The starting design was a 77-residue minibinder of four helices, modelled against a DUF4325 domain-containing protein from Halodesulfovibrio.

Target sequence: MPCNFFLPVNNKEGTILPMEHILIKVYGSISNASPELYAAALEMVQEQNEDAVELDGTFFTISFEGIYFMMNEFIAAIKPHLTNDCTGRIDYIDVDEWSLTRFWIEGGLITQNTADLNHVMDHSGH

Starting binder sequence: SPKAYVLALKRFGNEELINLVEELYDLVASGSDDYKRMGEIIDRIFDIVDEIGSRELRYIIYSFLEYLQRLAEKVAQ

Predicted starting complex, target first:
Amino acid sequence: MPCNFFLPVNNKEGTILPMEHILIKVYGSISNASPELYAAALEMVQEQNEDAVELDGTFFTISFEGIYFMMNEFIAAIKPHLTNDCTGRIDYIDVDEWSLTRFWIEGGLITQNTADLNHVMDHSGH
Amino acid sequence: SPKAYVLALKRFGNEELINLVEELYDLVASGSDDYKRMGEIIDRIFDIVDEIGSRELRYIIYSFLEYLQRLAEKVAQ
Repeated sequence: MPCNFFLPVNNKEGTILPMEHILIKVYGSISNASPELYAAALEMVQEQNEDAVELDGTFFTISFEGIYFMMNEFIAAIKPHLTNDCTGRIDYIDVDEWSLTRFWIEGGLITQNTADLNHVMDHSGH
Repeated sequence: SPKAYVLALKRFGNEELINLVEELYDLVASGSDDYKRMGEIIDRIFDIVDEIGSRELRYIIYSFLEYLQRLAEKVAQ
């Protein structure tokens, strides 16, 4: 196999993005998680980074940085494994759009909201 | 199989794209030396990506190719 055969070259009009650019960051944790929740999460991320998720006892963590994260598919995969005791938060940061989507986990349910980080960083205070 | 990538690609409603992704995966995973076919698949994939015009789709494909590079290196060992 030629070295770097699959790594894309830029197009003629310019480099869209290098493959090693970090465009998406995902960080979070879930207390009272299960091995089944961990297995579902791992199945969704292992092709990109098998070390992105960990389970320490019942404390689940996610730490991912890369060019793309399958967030909708990831949430759908873990949701069936949430119990009423599960609590936590997962932050999805889009570096290109400079936005934060925060997923709250409580009572076995997931709710979310998205904010423009430029607006959050503005000191309007009032 | 590239299960997570196929799931992500389904949202774009292009069956040819999914078939190409699966064929490219199968060639790499089997240790094929048919680089001409692999190159043709990649060219067609990017034609489809350009035709759809979605930044998200382009990033999914870049991520998939990065995964294939790692897989190819592992299979070559």

Helix 1 of the binder lay against the target's Met44, Glu47 and Met70. Helix 4 ran past the target's Ile67 and Tyr68 and joined helices 2 and 3 in surrounding its Phe6. All structures, and all judgments of whether binding rose, fell or held, were computed rather than measured. Each new design was built on the best one so far, called the template.

## Design 1: Ala8Val

With Ala8Val in the binder, predicted binding to the target went up. Alanine at this helix 1 position had touched the target's Met70, and valine kept that contact while also reaching Glu73. The added methyl groups probably filled spare room at the interface. This design became the template.

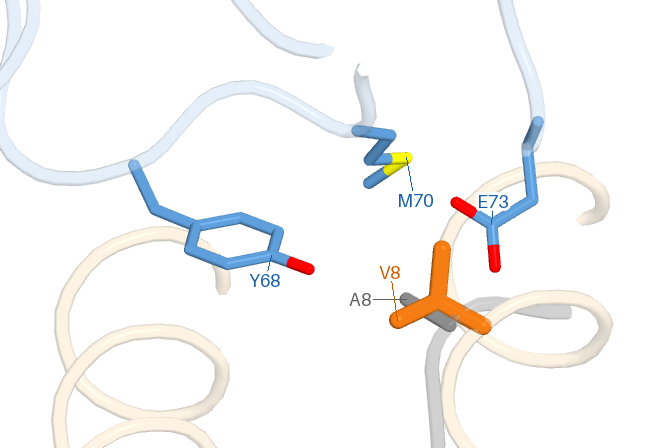
Ala8Val beside target Tyr68, Met70 and Glu73, with the old side chain in gray, the new one in orange and target residues in blue. Dashes in these pictures mark polar contacts in a single prediction; the text goes by what most predictions agree on, which may be fewer bonds.

## Design 2: Leu68Val

The Leu68Val mutant was classified as lowering predicted affinity and was dropped. Leucine on helix 4 had rested against the target's Phe6, whereas the shorter valine only grazed the neighbouring Leu7. The binder shifted, and its Leu24 and Val28 also lost Phe6, suggesting that leucine's reach helped hold this hydrophobic cluster together.

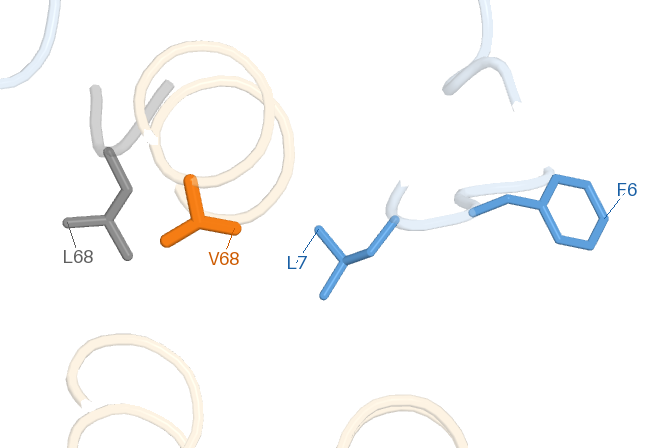
Leu68Val beside target Phe6 and Leu7.

## Design 3: Ile60Tyr

Predicted binding after Ile60Tyr was better than that of the template. Both side chains packed from helix 4 against the target's Tyr68. Elsewhere, binder Arg55 gained a salt bridge to target Glu97 and binder Ser63 met Tyr68, although binder Arg11 lost its hydrogen bond to that tyrosine. This mixed exchange pointed to no single cause. The substitution was carried forward.

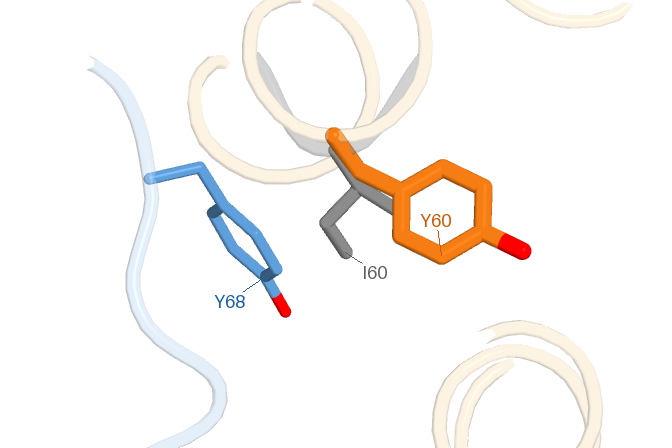
Ile60Tyr beside target Tyr68.

## Design 4: Pro2Val and Tyr5Arg

Pro2Val with Tyr5Arg was a heavy loser in predicted binding, and neither was kept. The loop proline had only brushed the target's Glu47, and valine made no lasting contact. On helix 1, arginine formed a salt bridge with Glu47 but gave up tyrosine's packing against target Met70. The charge pair may have been a poor trade for hydrophobic contact, though the loss of a rigid proline could also have mattered.

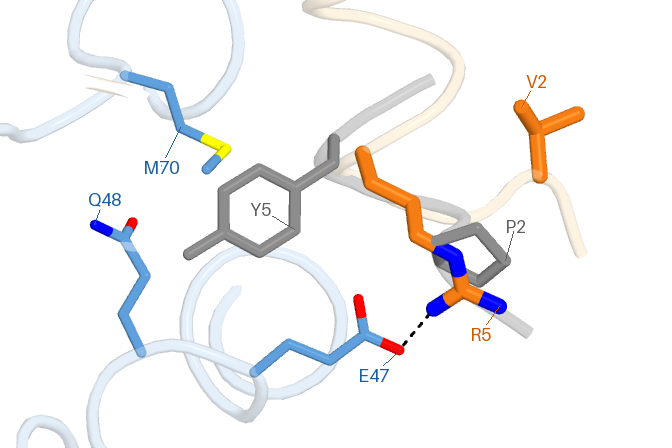
Tyr5Arg and Pro2Val with target Glu47, Gln48 and Met70.

## Design 5: Ser54Pro

Carrying Ser54Pro, the modelled complex appeared about as stable as the template, which was retained. Neither residue engaged the target steadily from this loop before helix 4, and the backbone seemed to tolerate proline's restricted geometry.

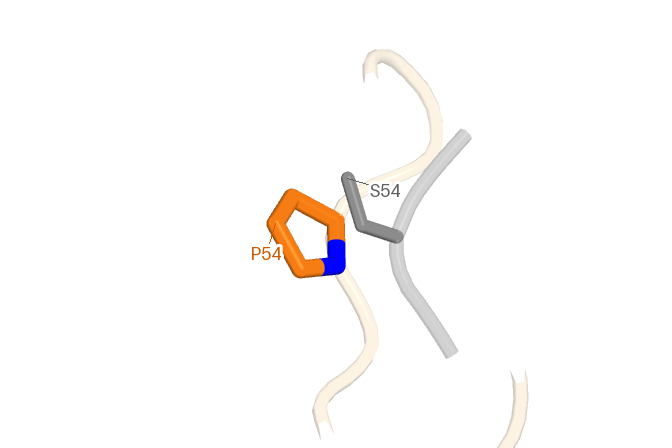
Ser54Pro, with no target residue near enough to be drawn.

## Design 6: Tyr59Arg and Tyr60Leu

When Tyr59Arg and Tyr60Leu were applied to helix 4, computed binding rose. Arg59 preserved tyrosine's packing against the target's Leu23, Ile67 and Tyr68 and added salt bridges to its Asp94 and Asp96. Arginine suits such a site because its hydrocarbon stem can cover nonpolar surface while its charged tip reaches nearby acids.

Binder Leu60 still touched target Tyr68, and binder Arg11 regained its hydrogen bond to that residue. Neither substitution could be credited alone, and both entered the template.

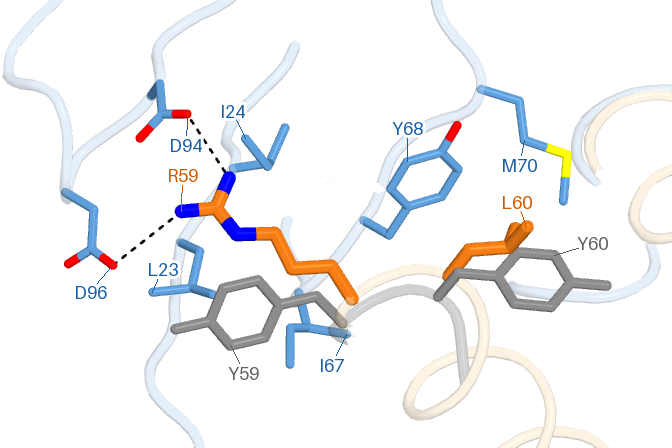
Tyr59Arg and Tyr60Leu among target Leu23, Ile67, Tyr68, Asp94 and Asp96.

## Design 7: Asn19Asp

With Asn19Asp in the binder, predicted binding stayed about level. This helix 2 position had no steady contact with the target in either form. A salt bridge appeared between binder Asp43 and target Lys12 without evident benefit, and the template stood.

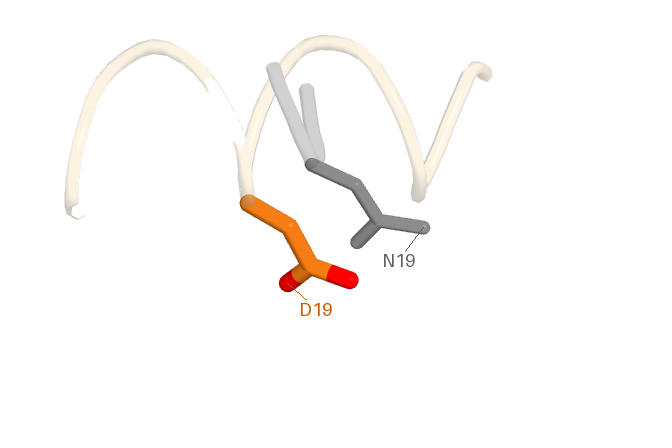
Asn19Asp, with no target residue within drawing range.

## Design 8: Gln69Leu

The Gln69Leu mutant was computed to be affinity-reducing and was set aside. Glutamine on helix 4 had packed against the target's Asn4 and Phe6 and hydrogen-bonded to the backbone of its Phe5 and Phe6. Leucine retained only the Phe6 packing. A purely nonpolar side chain may have been ill suited to this stretch of polar backbone.

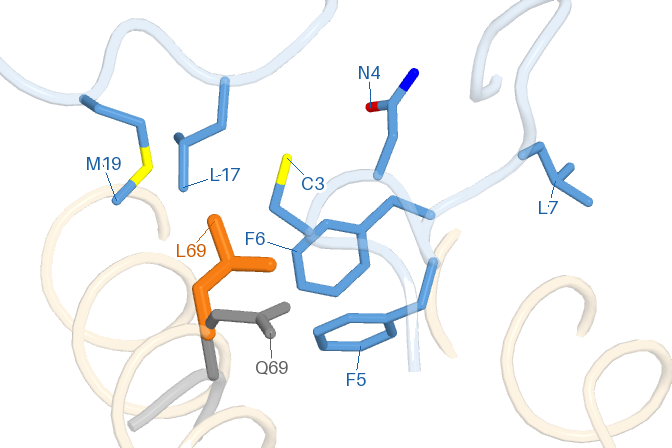
Gln69Leu beside target Asn4, Phe5, Phe6 and Leu7.

## Design 9: Gln69Asn

Predicted binding after Gln69Asn was on par with that of the template, so glutamine stayed. The shorter amide merely skimmed the target's Phe6 and Leu7, without the backbone hydrogen bonds. The binder also moved, taking its Leu24, Val28 and Ile42 off Phe6. The contacts did not explain why this cost so little, and the result cautioned against blaming lost hydrogen bonds alone for the leucine outcome.

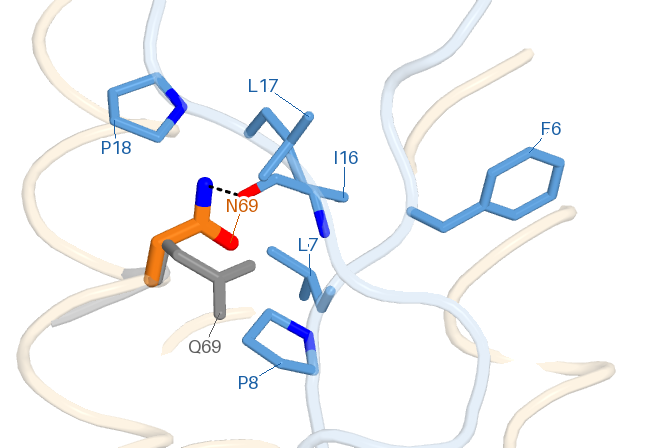
Gln69Asn near target Phe6 and Leu7, with the old binder laid onto the new pose.

## Design 10: Ala4Val and Arg59Trp

Ala4Val with Arg59Trp lost by a wide margin in predicted binding, and both were discarded. Valine on helix 1 packed against the target's Met44, Glu47 and Met70, but the backbone hydrogen bonds from binder positions 3 and 4 to Glu47 disappeared. Tryptophan kept arginine's packing and reached target Pro18, but could not form the aspartate salt bridges. Added bulk at either site may have been responsible.

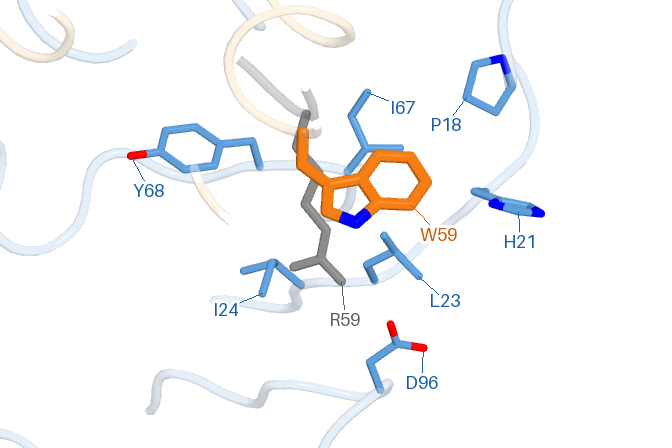
Arg59Trp among target Pro18, Leu23, Ile67, Tyr68 and Asp96.

## Design 11: Tyr62Glu

Carrying Tyr62Glu, the modelled complex appeared less stable than the template and was not pursued. Both residues touched the target's Ile67 from helix 4, but a carboxylate was probably a poorer partner for isoleucine than an aromatic ring. Farther away, binder Leu24 and Val28 left target Phe6, and binder Met38 left target Phe5.

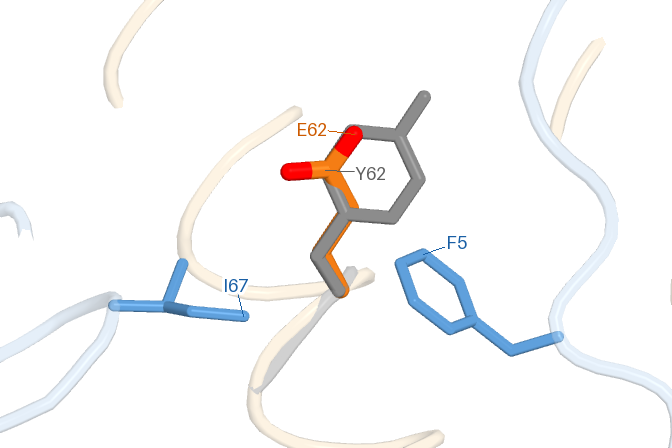
Tyr62Glu with target Phe5 and Ile67, the old binder being superimposed on the new pose.

## Design 12: Met38Glu

When Met38Glu was applied to helix 3, computed binding stayed roughly flat, leaving the template unchanged. Methionine had packed against the target's Phe5, which glutamate scarcely reached, and binder Gln69 lost its contacts with target Asn4 and Phe6. The methionine contact therefore seemed dispensable.

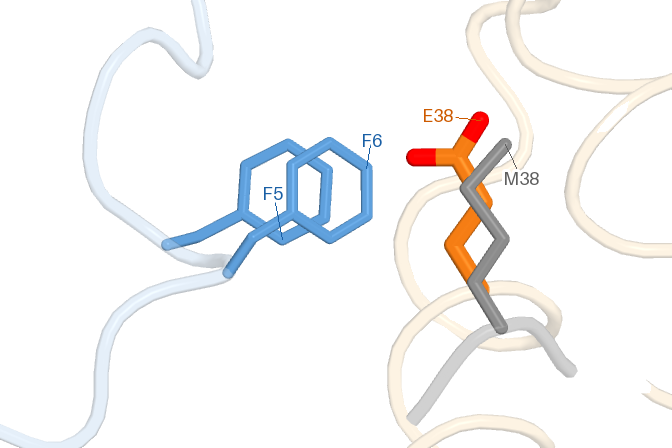
Met38Glu beside target Phe5 and Phe6.

## Design 13: Arg11Tyr and Leu68Asp

With Arg11Tyr and Leu68Asp in the binder, predicted binding fell sharply, and the pair was rejected. The variant could not be placed reliably on the target, so its contacts were unknown. In the template, Arg11 on helix 1 had made a hydrogen bond to target Tyr68 and a salt bridge to target Glu73, while binder Leu68 had covered target Phe6. Losing the salt bridge and putting a charge into a hydrophobic cluster were both plausible causes.

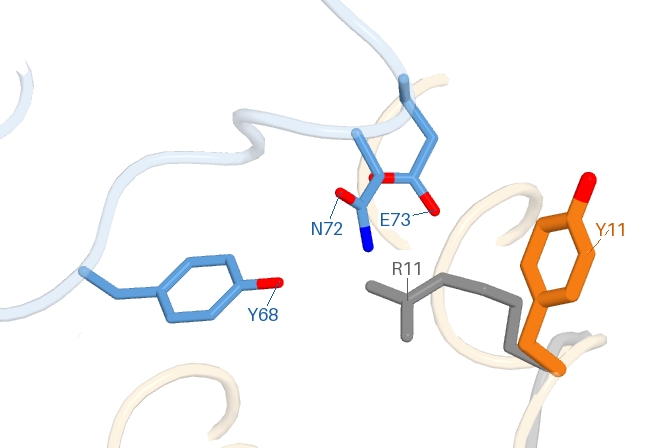
Arg11Tyr near target Tyr68, Asn72 and Glu73, with the variant laid onto the earlier design's pose.

## Design 14: Ala4Met and Leu24Phe

The double mutant Ala4Met and Leu24Phe was classified as greatly lowering predicted affinity and was not kept. Like valine before it, methionine packed against the target's Met44, Glu47 and Met70 but lacked alanine's backbone hydrogen bond to Glu47. On helix 2, phenylalanine lost leucine's contact with target Phe6, and binder Val28 and Ile42 also withdrew from that ring. Either larger residue might have disturbed the fit.

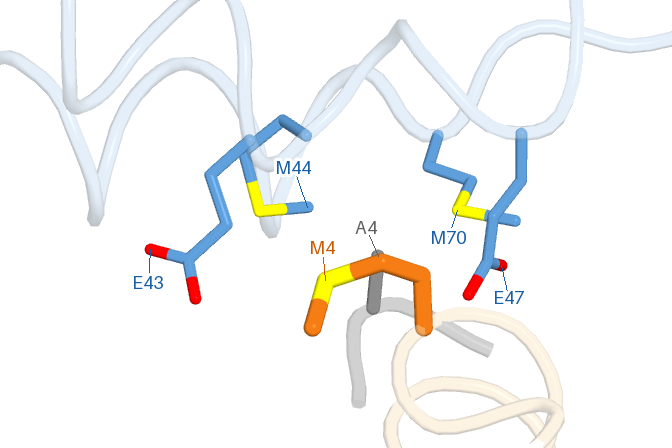
Ala4Met among target Glu43, Met44, Glu47 and Met70.

## Design 15: Tyr35Phe

Predicted binding after Tyr35Phe was close to that of the template, which kept its tyrosine. The helix 3 ring still lay against the target's Phe5 and now touched its Met1 as well, suggesting that the hydroxyl contributed little.

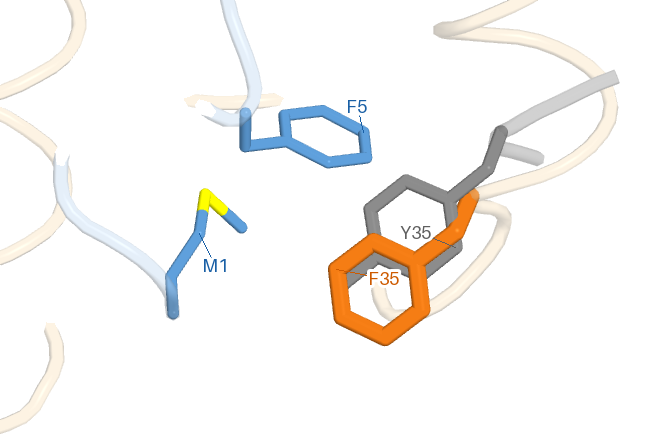
Tyr35Phe beside target Met1 and Phe5.

## Design 16: Arg59Met

Arg59Met counted as neutral for predicted binding, and arginine was retained. Methionine packed against the target's Ile67 and Tyr68 but lost its Leu23 and the salt bridges to its Asp94 and Asp96. Binder Arg55 also parted from target Glu97. A flexible side chain thus seemed sufficient without the charge, so the salt bridges alone were unlikely to explain designs 6 and 10.

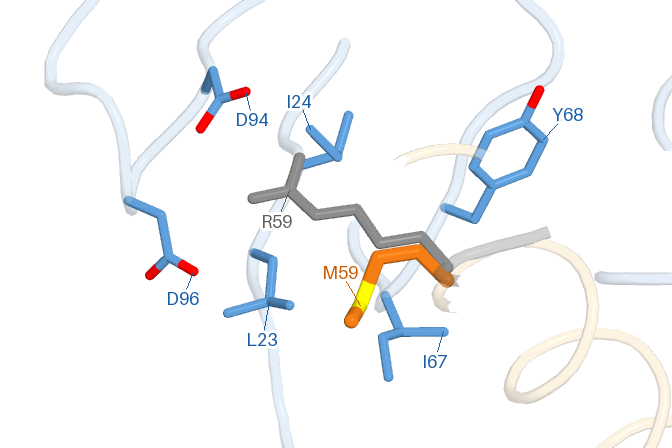
Arg59Met among target Leu23, Ile67, Tyr68, Asp94 and Asp96.

## The final design

Design 6 was the best overall, with predicted binding far better than at the start. It differed from the starting design by Ala8Val, Tyr59Arg and Ile60Leu, the last reached by way of tyrosine.

Final binder sequence: SPKAYVLVLKRFGNEELINLVEELYDLVASGSDDYKRMGEIIDRIFDIVDEIGSRELRRLIYSFLEYLQRLAEKVAQ

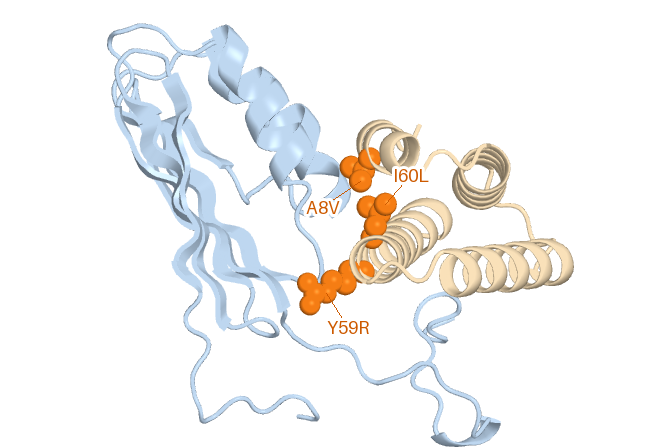
The final complex, with the target in pale blue, the binder in pale orange and the side chains that differ from the start as orange spheres.

The predictions favored hydrophobic packing bordered by polar contacts. Around the target's Phe6, this meant aliphatic binder residues at positions 24, 28, 42, 65 and 68, with leucine preferred to valine at 68 and an amide preferred to leucine at 69. Against the target's Ile67 and Tyr68, they favored a flexible arginine or methionine at binder position 59, together with Leu60 and Tyr62. Along the target's Met44, Glu47, Met70 and Glu73, the preferred helix 1 carried Val8 and retained Ala4, Tyr5 and Arg11.

The predictions disfavored an acid at binder position 62. Paired substitutions also cast doubt on added bulk at positions 4 and 24, tryptophan at 59, aspartate at 68 and replacement of Pro2, Tyr5 or Arg11, although none of these was tested alone. The substitutions tried at binder positions 19, 35, 38 and 54 made little predicted difference.